# Design review: an antibody Fv against an HPt domain-containing protein

Target, an HPt domain-containing protein: MSSNIPINLEYLNQISDGDEEFELELLNLFIEDAKQHLAVAEAAIKTQDFKTLEREAHHIKGSSGNVGAQTMQTVAYALEQQSLKQSLEEVPEKIESLKSYLQEIEVFVANR

Starting Fv, numbered sequentially along each chain: VH: QVQLQQSGTELKKPGASVKISCKATGYTLTFQAMEWIKQRPGHGLEWIGEIFLGLGFTNYNENFKGKATFTANTSSNTVYMQLSSLTSEDSAVYYCARSFFPHYFDYWGQGTLVTVSA VL: DIVMTQSQKFMSTSVGDRVSVTCKASQNLFNELAWYQEKPGQSPKTLIYSVTNRASGVPDRFTGSASGTDFTLTITNVQSEDLAEYFCQQATSLPYTFGGGTKLEIK

The predicted pose of the binder on its target:
Amino acid sequence: MSSNIPINLEYLNQISDGDEEFELELLNLFIEDAKQHLAVAEAAIKTQDFKTLEREAHHIKGSSGNVGAQTMQTVAYALEQQSLKQSLEEVPEKIESLKSYLQEIEVFVANR
Amino acid sequence: QVQLQQSGTELKKPGASVKISCKATGYTLTFQAMEWIKQRPGHGLEWIGEIFLGLGFTNYNENFKGKATFTANTSSNTVYMQLSSLTSEDSAVYYCARSFFPHYFDYWGQGTLVTVSA
Amino acid sequence: DIVMTQSQKFMSTSVGDRVSVTCKASQNLFNELAWYQEKPGQSPKTLIYSVTNRASGVPDRFTGSASGTDFTLTITNVQSEDLAEYFCQQATSLPYTFGGGTKLEIK
Repeated sequence: MSSNIPINLEYLNQISDGDEEFELELLNLFIEDAKQHLAVAEAAIKTQDFKTLEREAHHIKGSSGNVGAQTMQTVAYALEQQSLKQSLEEVPEKIESLKSYLQEIEVFVANR
Repeated sequence: QVQLQQSGTELKKPGASVKISCKATGYTLTFQAMEWIKQRPGHGLEWIGEIFLGLGFTNYNENFKGKATFTANTSSNTVYMQLSSLTSEDSAVYYCARSFFPHYFDYWGQGTLVTVSA
Repeated sequence: DIVMTQSQKFMSTSVGDRVSVTCKASQNLFNELAWYQEKPGQSPKTLIYSVTNRASGVPDRFTGSASGTDFTLTITNVQSEDLAEYFCQQATSLPYTFGGGTKLEIK
């Protein structure tokens, strides 16, 4: 049975030195942080605030790497690049993908 | 414990190139960016760029595009920066550093001195 | 690019004193500012991240604060081991940029 969450659990286990309780703490911190930054990014679409969108995408890109969220990191990087080009092309879809991945992680943490 | 070990001092002539290594121990170079920083006396610190090894993404400071190139060898847990077409302006100490949450550099290599002289 | 300015390049102080190193950003950083310490002969070491958070192992005599785009690293009860150059760094947007540094000398 394959994992459905967008987290490299092997990487997360490595950086937590196998401490499962610490892994959950890192994931909870990431979830809370990412939710706040995603909300700001979503609002920035409505005003075409590319500077804010770039800043938020940059932040999520970094924080995703810290917990092994490779898929989210890839999407956040693409979002950052689109924001630098001042383009909304596929931006709403990218934000929805990030929200969906984050929801999957929330469910994973809750069912522990 | 996390450590970043850089290659040693380089003495080069103008027009040559140099390749600096940064070997990580204590974690696997996959998703966290490795940053490269230039420190020249009187010019402070200057960010060169970053590489995300697992996905191969790179971001270069515009001032270093064409000058610096990042590569990696994942089996040896090592990143490299090559500087091309060296001039005296490239004489500096070069650091690798690991990016961490949110985007500060939590571990730094010991630095690599590059001297370019005729 | 975001410009980071450390207007004082040198500061001199004595053991036990209180000193403040300042850094000004050309625009809002949204709390993504770090402070680094570079002691003679050593590589930089992280002191503060996100304006106010001390990195692991950093004594509580190091504190960070901000007022708008003006950022301050405060060192209380200065020790002889605090002889170093201090840099601010913004992490808000690429390219990452640093202040020019402030060298702290201990008499």

All structures and binding outcomes here were computed, and none was measured experimentally.

## The light-chain loops and heavy CDR3

Round 1 applied light F30Y, S93R and L94R to the starting design, the initial reference. Light F30 had rested against target R55 and light L94 against target H58, while light S93 had no steady partner. The substitutions greatly reduced predicted affinity. No reliable pose emerged; the arginines may have been repelled by target K51, R55 and K61.

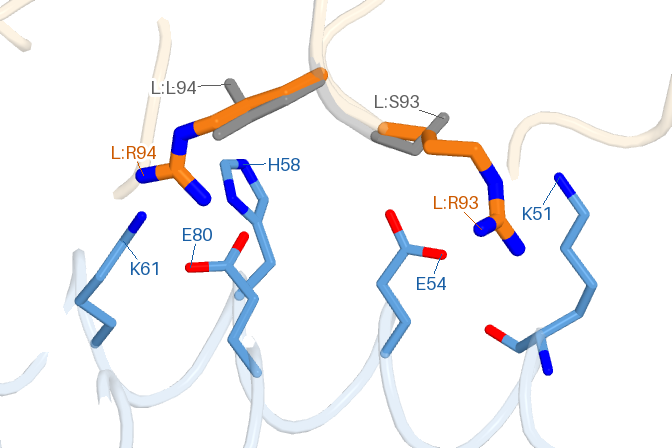
Light L94R and S93R overlaid on the reference pose near target K51, H58 and K61, with old side chains gray, new ones orange and target residues blue. Only one of the repeated predictions is pictured each time, with dashes for its possible hydrogen bonds; the description keeps to bonds found in a majority of the models.

Round 2 tried heavy T30S, F100W and F101L. Heavy T30 had touched target Y11, both phenylalanines target N66, and heavy F101 also target D33 and S63. The changes were predicted to render the binder less potent. Its placement was uncertain, so poorer CDR3 packing was only a possible cause.

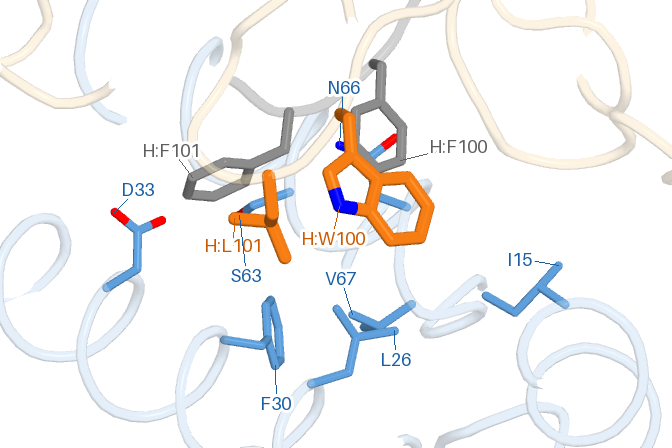
Heavy F101L and F100W near target L26, D33, S63 and N66.

## The surface around target H58, N66 and Y77

Round 3 combined heavy L55I and N59E with light L94T. Heavy L55 had contacted target Q70 and T74, heavy N59 had grazed target K61, Y77 and Q81, and light L94 had met target H58. Modeling suggested that the binder roughly retained its affinity, and the reference stayed. Heavy I55 lay against target K61, Q73 and Y77, but heavy E59 approached the like-charged target E80, light T94 only skimmed target H58, and hydrogen bonds to target Q14 disappeared. Gains and losses perhaps cancelled.

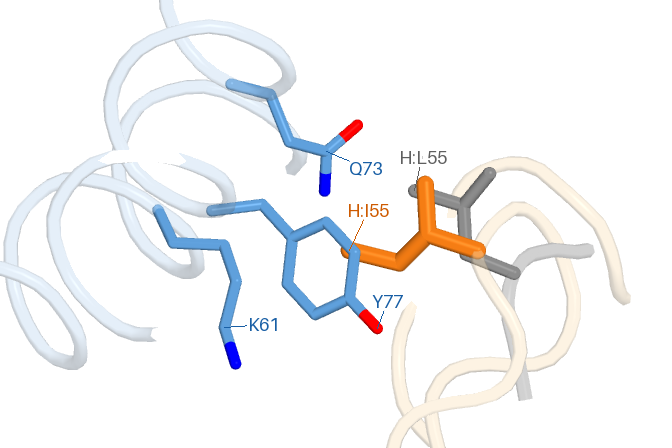
Heavy L55I near target K61, Q73 and Y77, with the reference overlaid on the new pose.

Round 4 made heavy F31L and P102H and light Y96F. Heavy F31 had nestled among target N8, Y11, G65, G68 and Q70, heavy P102 had touched target H59, and light Y96 had hydrogen-bonded to target H58. The reference was predicted to remain the better binder. The variant lacked a dependable pose, possibly through losing the heavy F31 ring or light Y96 hydroxyl.

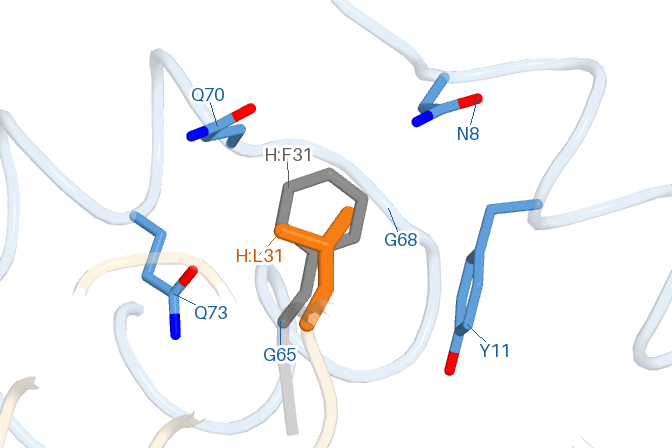
Heavy F31L near target Y11, G65, Q70 and Q73.

Round 5 introduced heavy F100N and light T92W and L94R, at positions touching target N66, R55 and H58, respectively. These substitutions sharply reduced predicted affinity. The pose was unresolved, though arginine beside a basic surface was again a suspect.

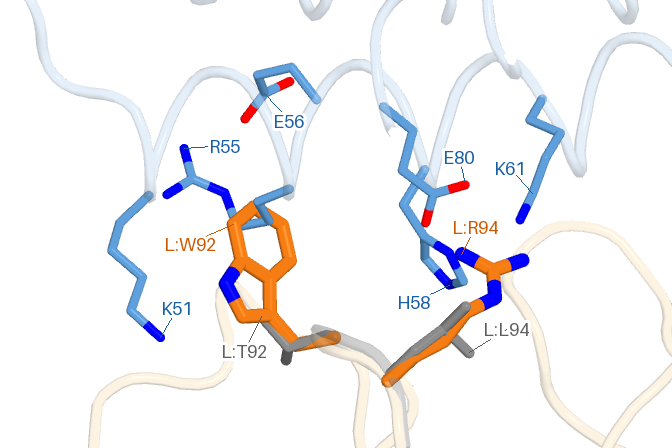
Light L94R and T92W overlaid on the reference pose near target R55, H58 and K61.

Round 6 tested heavy T30L, at the contact with target Y11, and heavy F100N and F101L, both beside target N66. The set was expected to make the binder less potent. No clear pose formed; removing two aromatic rings plausibly cost buried surface.

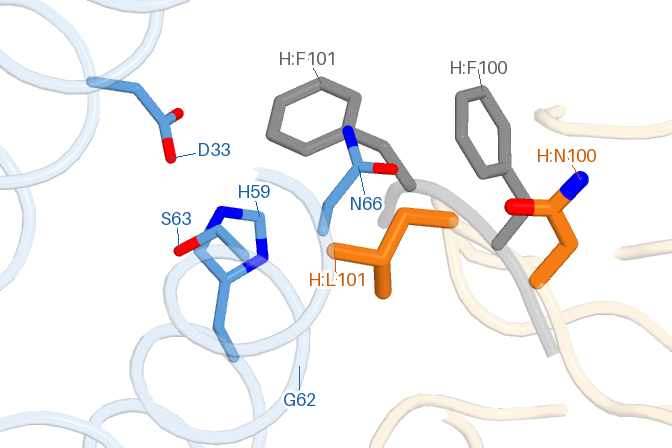
Heavy F101L and F100N near target D33, S63 and N66.

Round 7 joined heavy Y27F and F100L with light Y96F. Heavy Y27 had brushed target Y11 and Q14, heavy F100 had met target N66, and light Y96 had bonded to target H58. Modeling suggested that the binder lost much affinity. Its position was uncertain, but phenylalanine could not have kept the tyrosine's hydrogen bond.

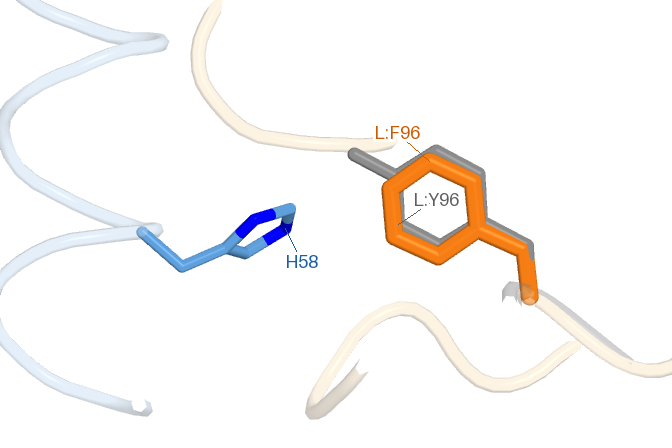
Light Y96F overlaid on the reference pose beside target H58.

Round 8 made heavy L55F and F100L and light T92M. Heavy L55 had touched target Q70 and T74, and the others target N66 and R55, respectively. The reference was predicted to bind better. Without a trustworthy pose, crowding at heavy 55 remained a guess.

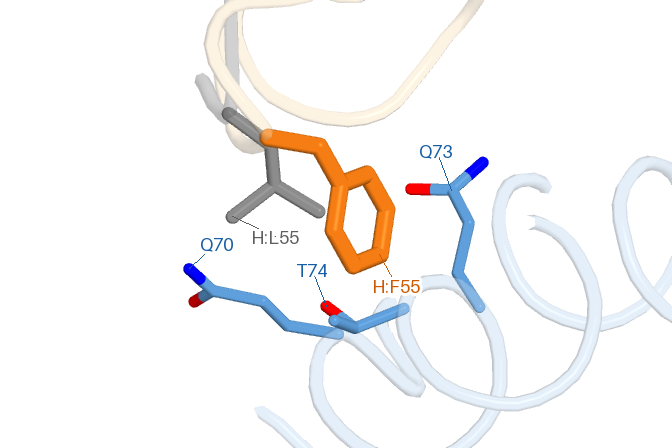
Heavy L55F overlaid on the reference pose near target Q70, Q73 and T74.

Round 9 tried heavy T28V and F57Y with light L94F. Heavy T28 had hydrogen-bonded to target Q14, heavy F57 had covered target T74 and Y77, and light L94 had met target H58. The substitutions greatly lowered predicted affinity. No pose was convincing; the lost threonine hydroxyl or added bulk may have contributed.

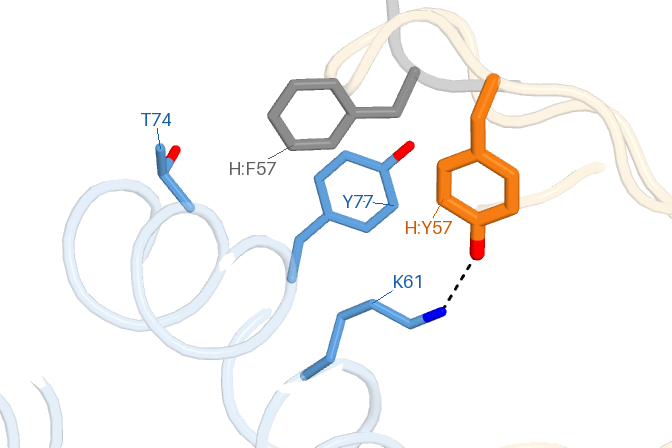
Heavy F57Y near target K61, T74 and Y77.

Round 10 combined heavy S99Y with light N31S and S93D. Heavy S99 had grazed target N66, and neither light residue had a steady partner. The changes were predicted to render the binder far more potent, and it became the reference. Heavy Y99 lay against target G62, where the absent side chain probably left room for a ring. Light D93 formed a salt bridge with target K51 and touched target R55, while light S31 remained unengaged. Heavy E50 exchanged its salt bridge with target K61 for a hydrogen bond to target H58. Packing and charge pairing may both have helped.

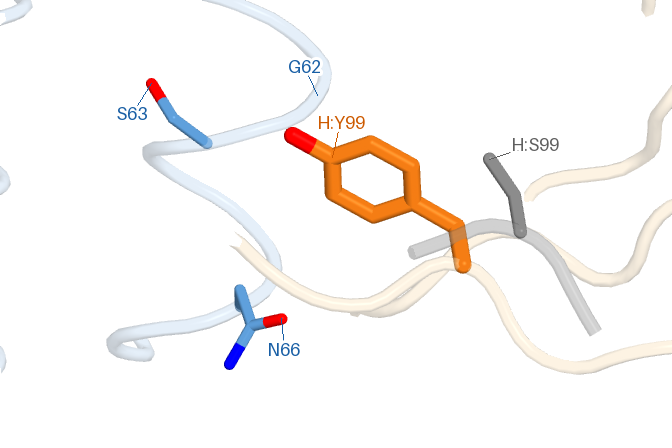
Heavy S99Y near target G62, S63 and N66.

## Heavy CDR1, CDR2 and neighboring loops

Round 11 made heavy T28S, F57Y and H103F. Heavy T28 had bonded to target Q14, heavy F57 had touched target Y77, and heavy H103 had bonded to target D33 and touched target H59. Modeling suggested that the binder lost much affinity. Heavy Y57 gained a hydrogen bond to target K61, but heavy S28 only brushed target Y11 and heavy F103 disengaged. The lost polar contacts likely outweighed the gain.

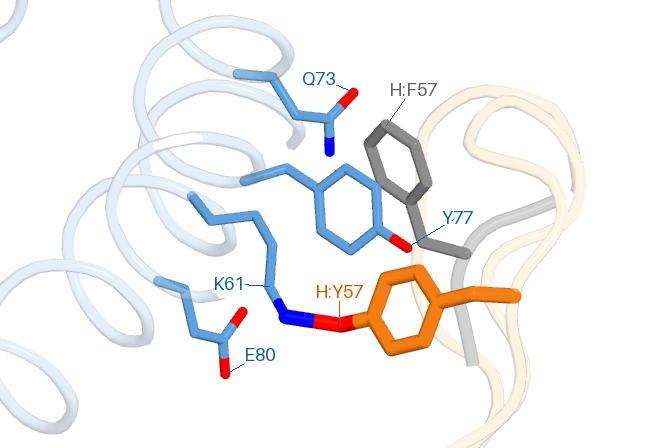
Heavy F57Y near target K61, Q73, Y77 and E80.

Round 12 tested heavy F31V with light F30W and D93W. Heavy F31 had contacted target Y11, G65, Q70 and Q73, light F30 had no steady partner, and light D93 had paired with target K51. The reference was predicted to be much the better binder. Both tryptophans reached target R55, but the salt bridge vanished and heavy V31 missed target Y11. Added bulk apparently did not compensate.

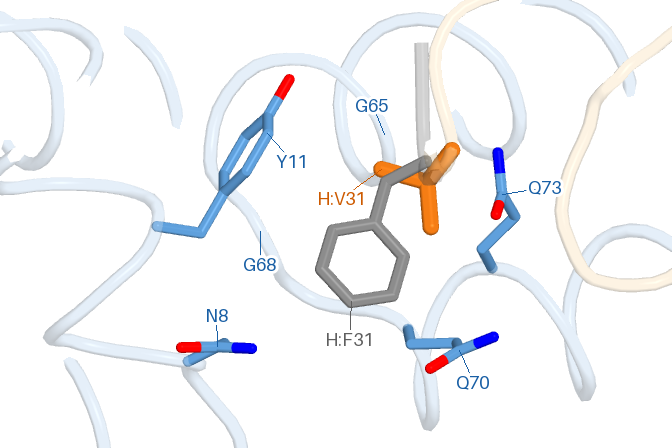
Heavy F31V near target Y11, G65, Q70 and Q73.

Round 13 introduced heavy F52Y and G54N and light T92F. Heavy F52 had rested on target K61 and G62, heavy G54 had no steady contact, and light T92 had made a backbone hydrogen bond to target H59. The substitutions enhanced predicted affinity and were carried forward. Those contacts persisted, while heavy N54 hydrogen-bonded to target Q73 and light F92 lay against target R55. The amide pairing, the ring beside arginine, or both may have contributed.

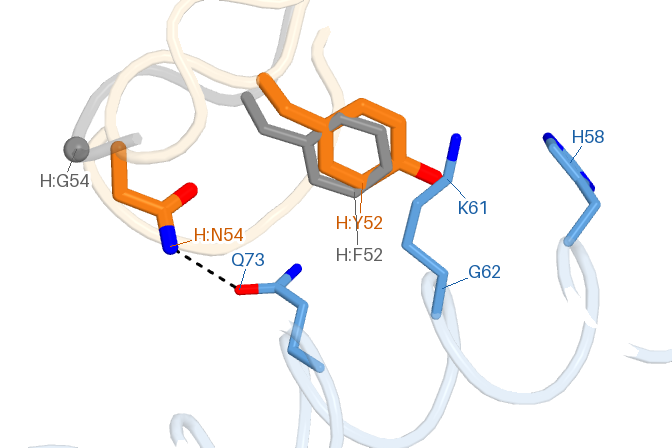
Heavy F52Y and G54N near target K61, G62 and Q73.

Round 14 made heavy E50Q and Y99V and light Y96H. Heavy E50 had hydrogen-bonded to target H58, which light Y96 grazed, and heavy Y99 had covered target G62. The set was expected to leave the binder far less potent. Heavy Q50 and V99 made only marginal contacts and light H96 no steady one, suggesting a loosened interface center.

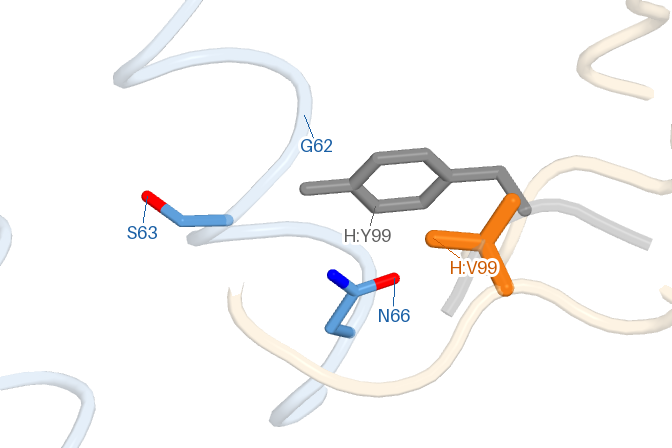
Heavy Y99V near target G62, S63 and N66.

Round 15 tried heavy L55Y with light F92P and Y96L. Heavy L55 had fitted against target K61, Q73 and Y77, light F92 had engaged target R55 and H59, and light Y96 had skimmed target H58. Modeling suggested a large loss of affinity. Heavy Y55 made only glancing contacts, light L96 disengaged, and light P92 and E32 lacked the earlier hydrogen bonds to target H59. Tyrosine may have been too large, and proline may have distorted its loop.

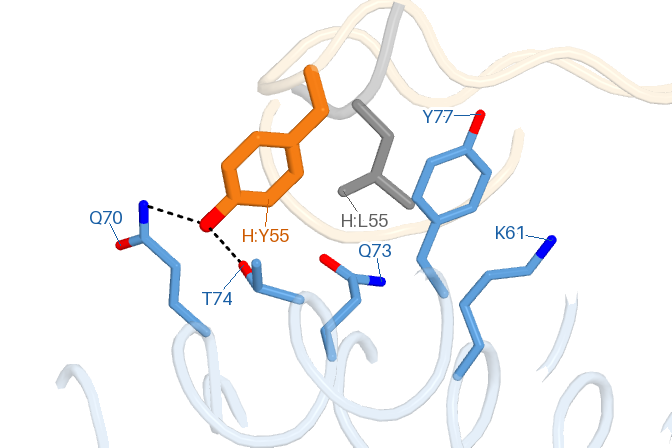
Heavy L55Y near target K61, Q70, Q73 and Y77.

Round 16 combined heavy Q32F and F57S with light L33F. Heavy Q32 had bonded to target Y11 and touched target N66, heavy F57 had met target Y77, and light L33 had no steady partner. The reference was predicted to be outperformed, and was replaced. Heavy F32 settled against target Y11, I15 and N66, plausibly burying a partly hydrophobic patch. Heavy S57 still touched target Y77 and hydrogen-bonded to target K61, although tyrosine had done likewise in round 11. Contacts revealed no role for light F33.

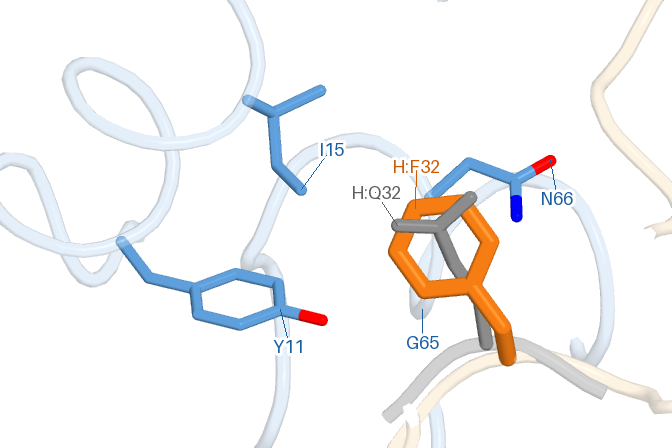
Heavy Q32F near target Y11, I15 and N66.

## The whole interface

The best design carried the substitutions of rounds 10, 13 and 16. Its interface was confidently modeled, and it was predicted to bind far better than the start.

Final sequence: VH: QVQLQQSGTELKKPGASVKISCKATGYTLTFFAMEWIKQRPGHGLEWIGEIYLNLGSTNYNENFKGKATFTANTSSNTVYMQLSSLTSEDSAVYYCARYFFPHYFDYWGQGTLVTVSA VL: DIVMTQSQKFMSTSVGDRVSVTCKASQNLFSEFAWYQEKPGQSPKTLIYSVTNRASGVPDRFTGSASGTDFTLTITNVQSEDLAEYFCQQAFDLPYTFGGGTKLEIK

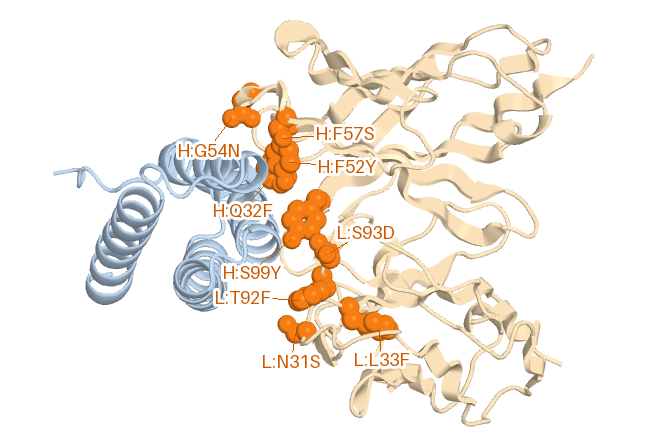
The final complex, with the target pale blue, the binder pale orange and side chains differing from the start as orange spheres.

No substitution was tested alone, so individual preferences remained inferences. The predictions favored aromatic rings: heavy F31 and F32 around target Y11, heavy Y52 and Y99 over target G62, heavy F100 and F101 across target L26 and N66, and light F92 against target R55. They also favored acidic light D93 and heavy E50 opposite target K51 and H58, and small hydrogen-bonding residues at heavy 28, 54 and 57 for target Q14, Q73 and K61. Leucine appeared to suit heavy 55 and light 94.

The predictions disfavored sets that put arginine at light 93 or 94, rings at heavy 55 or proline at light 92, or that replaced heavy F31, F100, F101, H103 or light Y96.